# Side-chain changes in a minibinder against a Kitasatospora secreted protein

A single arginine, set in a helix, is the only basic side chain at this site on a secreted protein from Kitasatospora. Nearby lie acidic residues and a largely hydrophobic strand. The binder has 89 residues, and the target sequence may represent one domain of its protein. All structures and effects described here come from computation, not from experiment.

Target: MTTPLLLFVTLDGVNHPLASCRWVRYDPNGCATGSAPGTTAVDADTAATHFTSTRRDRAREHRRGVRYRLVALEEWREHVKPCLLGECTHQNAA

Starting design: LDLRGFRLKKQVRFKGYTVSAYLRKDKERVILLKVVVRDTGLVVGHAQYIMKSISNLDVTPEIIDGKNIVFVNFVADNKKFFVVIELAN

Modelled complex:
Amino acid sequence: MTTPLLLFVTLDGVNHPLASCRWVRYDPNGCATGSAPGTTAVDADTAATHFTSTRRDRAREHRRGVRYRLVALEEWREHVKPCLLGECTHQNAA
Amino acid sequence: LDLRGFRLKKQVRFKGYTVSAYLRKDKERVILLKVVVRDTGLVVGHAQYIMKSISNLDVTPEIIDGKNIVFVNFVADNKKFFVVIELAN
């Protein structure tokens, strides 16, 4: 009998199933522009490959200030999802 | 299961299983491979994770609430990760 493998990440001293987290793409102004399931990566560089396919373009966006962060479900619900839906106040989102 | 290029880093034998963590470095990435083998030699589970770098890799057995648990701990992207493996009795 085999046992499923469950991966957790510790964020701010709290353990979260990685499956409950999301990788979020932020533009230079701090607006959330996309997300992917937390299980797609364990670091930001790998996460970026799911949003931007070529190394050249990933390097370019990083230089512009695009960043990828892993966020827990609570942060996702309270801040990230509303921002993706246009409910944020980031100044350069125009 | 292809172990070419993988180096065994941590291993524990626990409750009739062997849980092993292997690493392989490719160009600009590291691949962590975890393998669960029964004492009969049967591979009963494996998973791999790709990352830029890894540190503090460890494999630790415990009994929690009567369950046989193996943790595979590591740090990637300045975050602590751990895998929970429940071994059948």
């Amino acid at each position: 009998m085999t046992t499923p493998l469950l991966l957790f990440v510790t964020l701010d001293g709290v353990n979260h199933p990685l499956a409950s987290c999301r990788w979020v793409r932020y533009d230079p102004n701090g607006c959330a522009t996309g997300s992917a399931p937390g299980t797609t990566a364990v670091d930001a560089d790998t996460a970026a490959t799911h949003f931007t396919s070529t190394r050249r373009d990933r390097a370019r966006e990083h230089r512009r200030g695009v960043r990828y962060r892993l966020v827990a479900l609570e942060e996702w619900r309270e801040h990230v999802k509303p921002c993706l839906l246009g409910e944020c106040t980031h100044q350069n989102a125009a | 299961l292809d172990l070419r290029g993988f180096r065994l880093k941590k291993q524990v034998r626990f409750k009739g299983y062997t849980v092993s963590a292997y690493l392989r470095k490719d160009k600009e990435r590291v691949i962590l491979l975890k393998v669960v083998v029964r004492d009969t030699g049967l591979v009963v589970g494996h998973a791999q994770y790709i990352m830029k770098s890894i540190s503090n890799l460890d494999v630790t057995p415990e009994i929690i609430d009567g369950k046989n648990i193996v943790f595979v701990n590591f740090v990637a992207d300045n975050k602590k990760f751990f895998v929970v493996i429940e071994l059948a009795n």

In the starting model, the binder's seventh strand pairs with the target's strand through backbone hydrogen bonds to L6, F8 and T10. Each trial changes the binder and is compared with the running best, initially the starting design.

## Trial 1. A76F and K79W

Binder A76, in strand 6, grazes target V42, while K79, in strand 7, lies against target V9, L11 and L70. Making both aromatic is computed to be strongly unfavorable. F76 meets target D43, and W79 trades L11 for W23. The binder gains contacts with target L5 and T3, but its E28 loses a salt bridge to R55 and its D77 leaves D43 and A44. The added bulk may disturb the fit, though neither change is isolated.

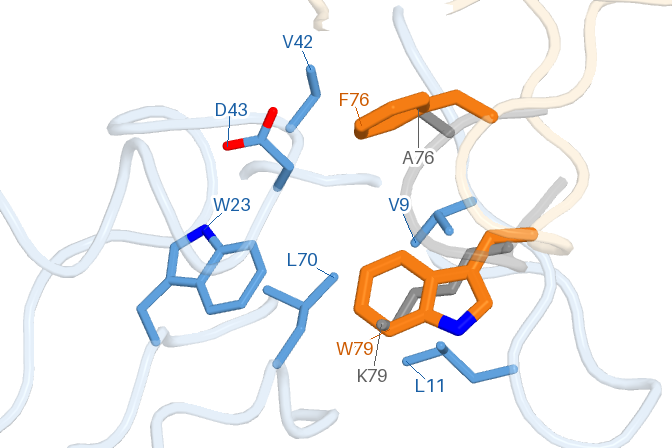
K79W and A76F near target V9, L11, W23, V42, D43 and L70, with old side chains gray, new ones orange and target residues blue. Here and below, any dashes link polar atoms that lie close in one sampled model; only those that persist from model to model count as bonds in the text.

## Trial 2. F81K

Binder F81, in strand 7, nestles among target L7, V9, L18 and V42. With lysine here, the design is far less likely to bind, by the model. No reliable pose emerges, probably because a charged group is costly to bury in this hydrophobic pocket.

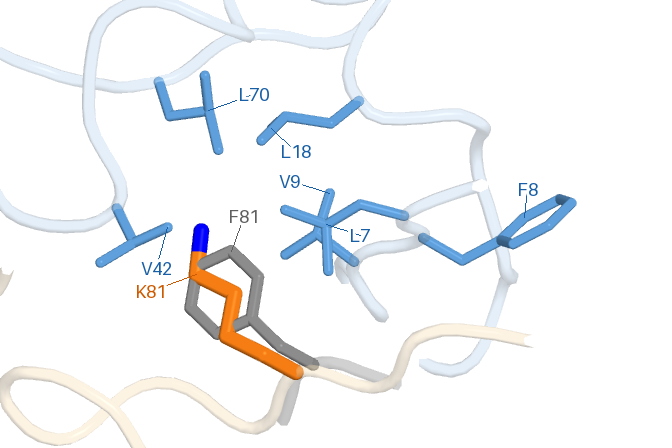
F81K, laid onto the earlier pose, with target L7, F8, V9, L18, V42 and L70.

## Trial 3. F81E

Glutamate now replaces the same ring among target L7, V9, L18 and V42. The change is predicted to destabilize the complex severely. Again the binder cannot be placed with confidence. Since both charges fare alike, the pocket appears to need nonpolar surface, and F81 stays.

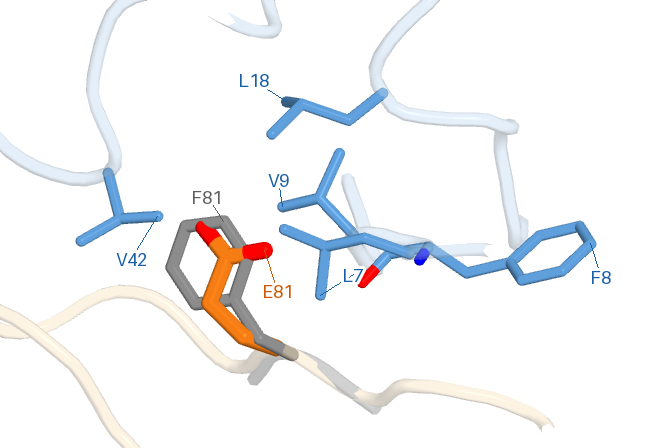
F81E, laid onto the earlier pose, with target L7, F8, V9, L18 and V42.

## Trial 4. E28R and V44A

Binder E28, in a loop, forms a salt bridge with target R55, and binder V44, in strand 4, brushes target T2. Together the changes are computed to be highly unfavorable. Neither new residue keeps a steady contact, and the pose shifts, bringing binder A76 against target V42 and taking A88 away from target M1. Repulsion between the arginines is plausible, but the smaller side chain at 44 could also contribute.

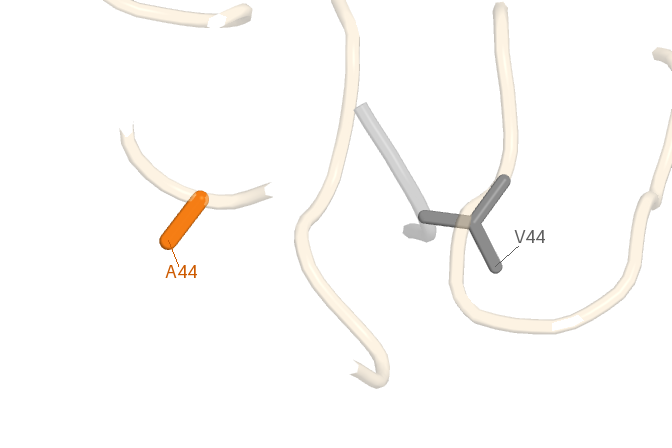
V44A, with the old binder laid onto the new pose and no target residue close enough to be drawn.

## Trial 5. E28D

This change shortens the binder's acidic partner for target R55 by one methylene. It is computed to be about neutral, and the starting design remains the running best. D28 still makes the salt bridge, suggesting that the loop accommodates either length.

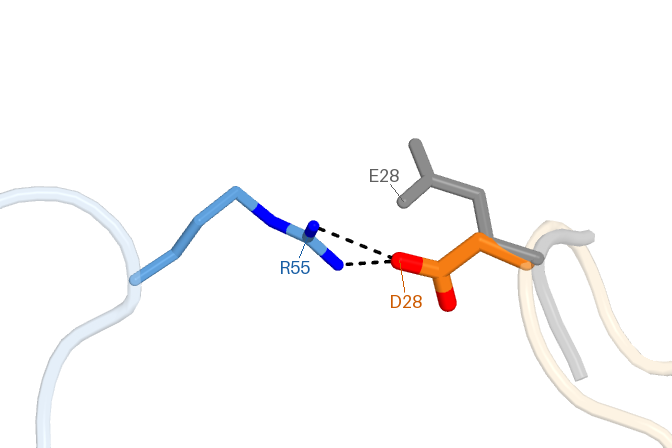
E28D beside target R55.

## Trial 6. K79L

Leucine replaces the strand 7 lysine that rests against target V9, L11 and L70. The change is predicted to stabilize the complex, and this design becomes the running best.

L79 contacts target W23 and L70, a nonpolar patch that probably suits a compact, uncharged side chain. Binder L33 also reaches target L5, and binder V44 makes a backbone hydrogen bond with target T3. The contact with target M1 and the salt bridge to R55 both disappear, so neither seems indispensable.

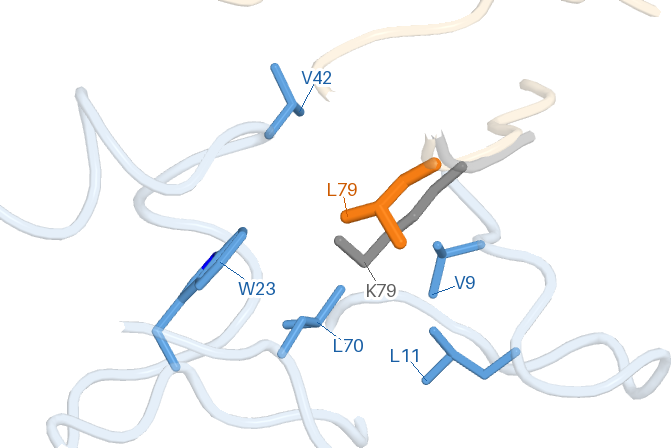
K79L with target V9, L11, W23, V42 and L70.

## Trial 7. H46L

Binder H46, in strand 4, makes only glancing contact with target L5. By the model, the leucine variant is much less likely to bind, and it is set aside. It has no dependable pose. So light an original contact does not explain an effect this large.

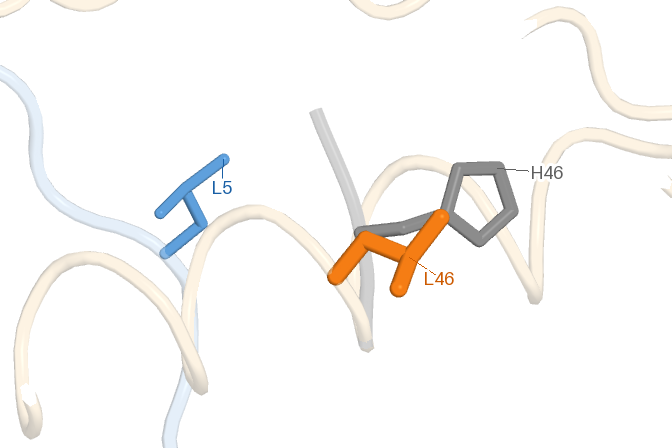
H46L near target L5.

## Trial 8. F82W

Binder F82, in strand 7, shares a backbone hydrogen bond with target F8 and leans on F8 and N15. Tryptophan is predicted to leave stability essentially unchanged and is not retained. W82 preserves the backbone bond and replaces the side-chain packing with a hydrogen bond to N15, apparently an even exchange.

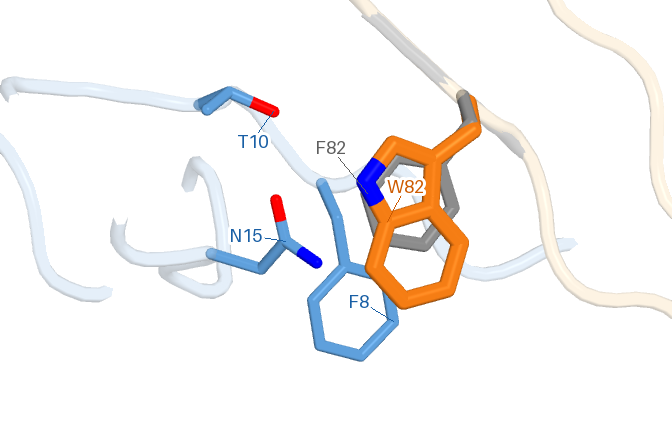
F82W with target F8, T10 and N15.

## Trial 9. K80H

Binder K80, in strand 7, is hydrogen-bonded to target T10, backbone to backbone. The histidine variant is about as likely to bind, by the model, so K80 stays. H80 keeps the bond, although binder L79 slips off target W23. The tolerance probably reflects a contact made by the main chain.

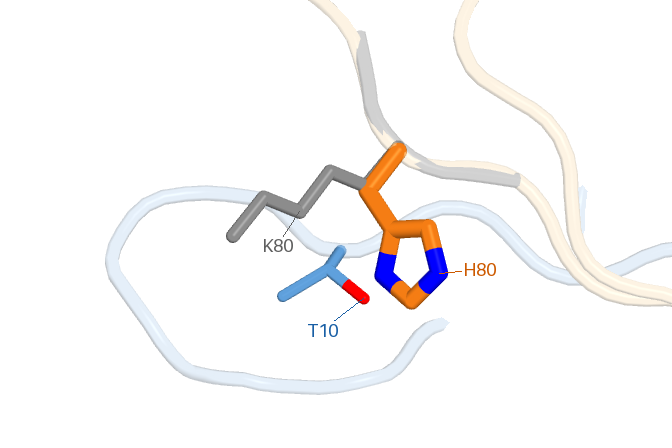
K80H beside target T10.

## Trial 10. I50Y

Binder I50, in strand 4, skims target V42 and T46. The computed effect of tyrosine is negligible, and the running best stands. Y50 touches the same residues just as lightly, suggesting a peripheral position where a ring adds little.

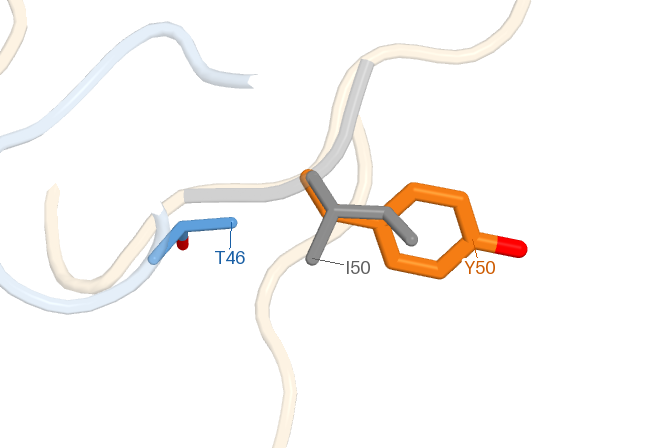
I50Y near target T46.

## Trial 11. K34I and I50K

Binder K34, in strand 3, has no stable target contact, and I50 sits at the fringe of target V42 and T46. The pair of changes is computed to be favorable, and both join K79L in the running best.

I34 now rests on target L5, as does binder V36, while L33 withdraws. K50 remains peripheral. The salt bridge from binder E28 to R55 returns, and L79 loses its contacts with target W23 and L70. Better hydrophobic cover for L5 is a reasonable explanation, but the trial cannot assign the gain to either change.

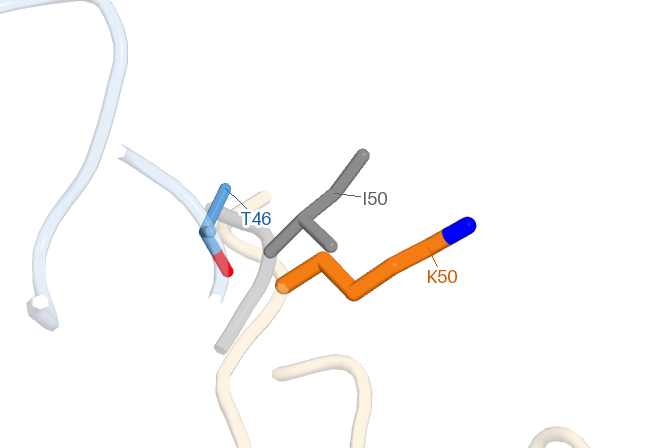
I50K near target T46.

## Trial 12. E86N

In the running best, binder E86 of strand 7 only brushes target T3. Asparagine is predicted neither to stabilize nor to destabilize the complex appreciably, and it is not kept. N86 lies loosely by target T3 and P4, where the negative charge seems to matter little.

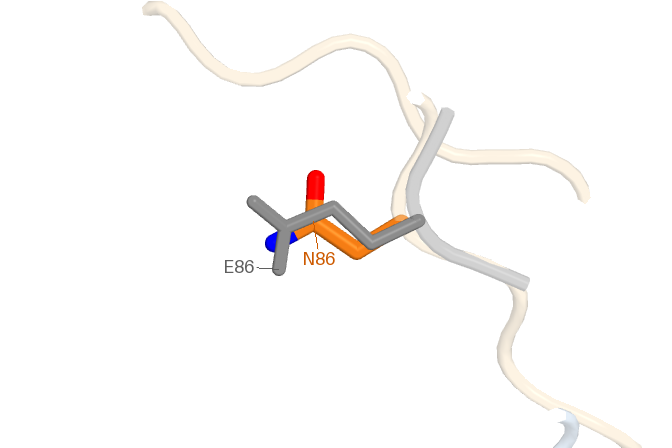
E86N, with no target residue close enough to be drawn.

## Trial 13. E28D and I34P

Binder E28 pairs with target R55, and I34 covers target L5. With both changed, the design is roughly as likely to bind, by the model, and the running best is unaltered. D28 keeps the salt bridge and P34 still meets L5, though binder V36 no longer does. Proline often disrupts strands, but its ring may supply enough nonpolar surface here.

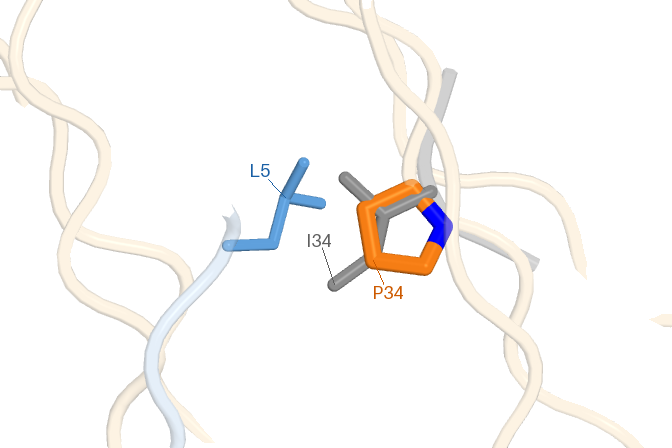
I34P beside target L5.

## Trial 14. E28K and M51F

Binder E28 is the salt-bridge partner of target R55, and M51, in strand 4, lies against target V42. The combination is predicted to destabilize the complex greatly and is dropped.

K28 finds no lasting partner, while F51 stays on V42. Binder R29 gains a salt bridge to target D43, and V83 reaches target L7. However, binder F74 leaves L7, and K52 and D77 lose their hydrogen bonds to target D43 and A44. As in trial 4, a positive charge facing R55 is suspect, although the rigid ring at 51 may also disturb its neighbors.

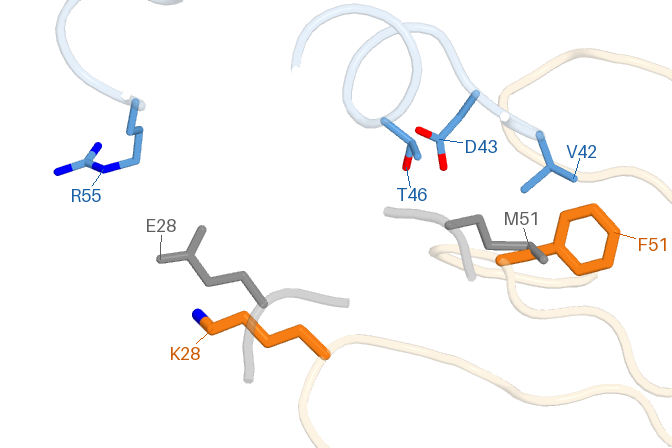
M51F and E28K with target V42, D43, T46 and R55.

## Trial 15. M51K and F81L

Binder M51 contacts target V42, which also lines the pocket for F81 along with L7, V9 and L18. These changes are computed to be very unfavorable, and neither is carried forward.

K51 remains against V42, but L81 reaches only V9, which binder L79 now also touches. Binder K52 loses its bonds to target D43 and D45, E28 parts from R55, and D77 sits close to the like charge of target D43. An underfilled pocket and a charge beside V42 could each be responsible.

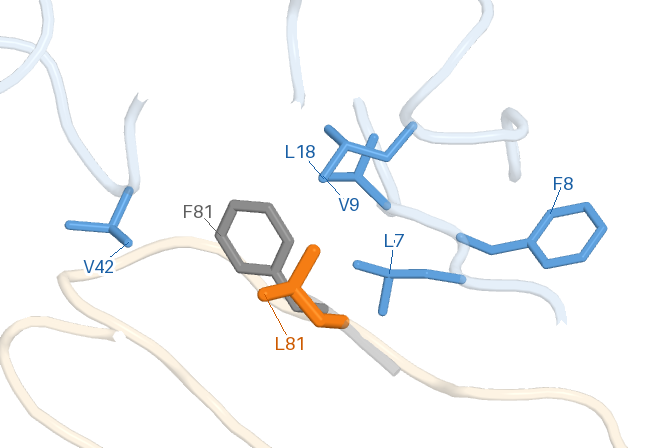
F81L with target L7, F8, V9, L18 and V42.

## Trial 16. M51K and E86H

Binder M51 sits on target V42, and E86 grazes target T3. The resulting design is far less likely to bind, by the model, and does not replace the running best.

K51 exchanges packing for a hydrogen bond to the V42 backbone, while H86 stays loosely near target T3 and P4. The binder again loses its hydrogen bond to D43 and its salt bridge to R55. Its D77 also releases target A44 and lies near the negative D43. The pattern shared with trial 15 points toward M51K, although that change is never tested alone.

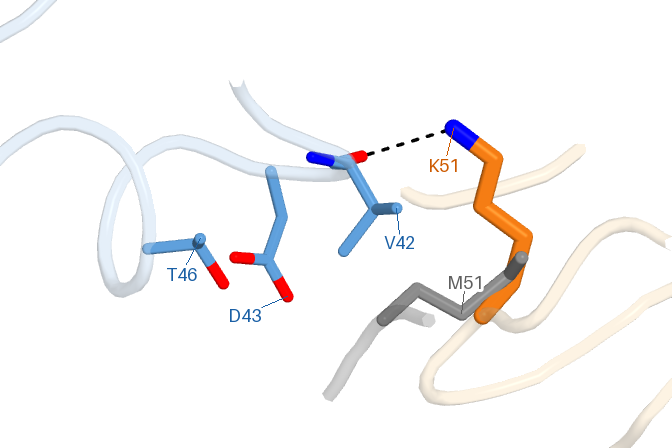
M51K with target V42, D43 and T46.

## Trial 17. H46M

Methionine replaces the strand 4 histidine at the edge of target L5. The change is computed to be essentially neutral, and H46 stays. M46 contacts L5 just as faintly. Hydrophobicity alone therefore seems not to explain trial 7. Leucine's branching might, but the two trials start from different designs and the contacts give no answer.

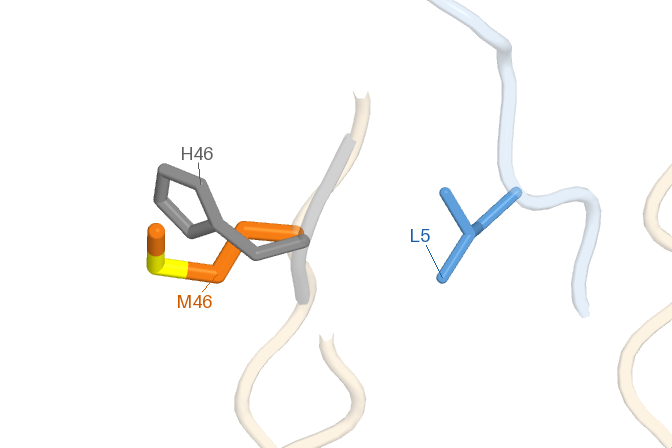
H46M near target L5.

## The resulting design

The overall best comes from trial 11 and carries K34I, I50K and K79L. By the model, it is far more likely to bind than the starting design, and its interface is predicted with confidence.

Final design: LDLRGFRLKKQVRFKGYTVSAYLRKDKERVILLIVVVRDTGLVVGHAQYKMKSISNLDVTPEIIDGKNIVFVNFVADNLKFFVVIELAN

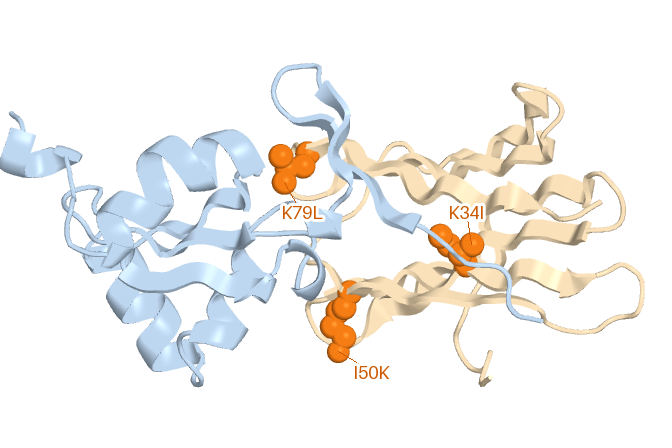
The final complex, with the target pale blue, the binder pale orange and side chains that differ from the start as orange spheres.

## What the predictions favor against this target

The predictions favor a paired strand surrounded by hydrophobic side chains. Binder positions 80, 82 and 84 hydrogen-bond to the backbone of target T10, F8 and L6, and position 44 to that of T3. Phenylalanine at binder 81 fills the pocket of target L7, V9, L18 and V42. Binder Y49 and F74 add aromatic cover for L7, while I34, V36, A47, V83 and I85 surround target L5. Leucine is preferred to lysine at binder 79, although it retains no steady target contact in the final model.

At the polar edge, the favored arrangement has binder M51 on target V42, with K52 and D77 engaging target D43, A44 and D45. Either acidic residue at binder 28 can pair with R55. Binder positions 50, 80, 82 and 86 accept some variation.

The clearest things to avoid are a charge at binder 81 and leucine at 46. Evidence from paired changes also argues, less directly, against a basic residue at 28, lysine or phenylalanine at 51, alanine at 44, leucine at 81, and large aromatics at 76 and 79 together.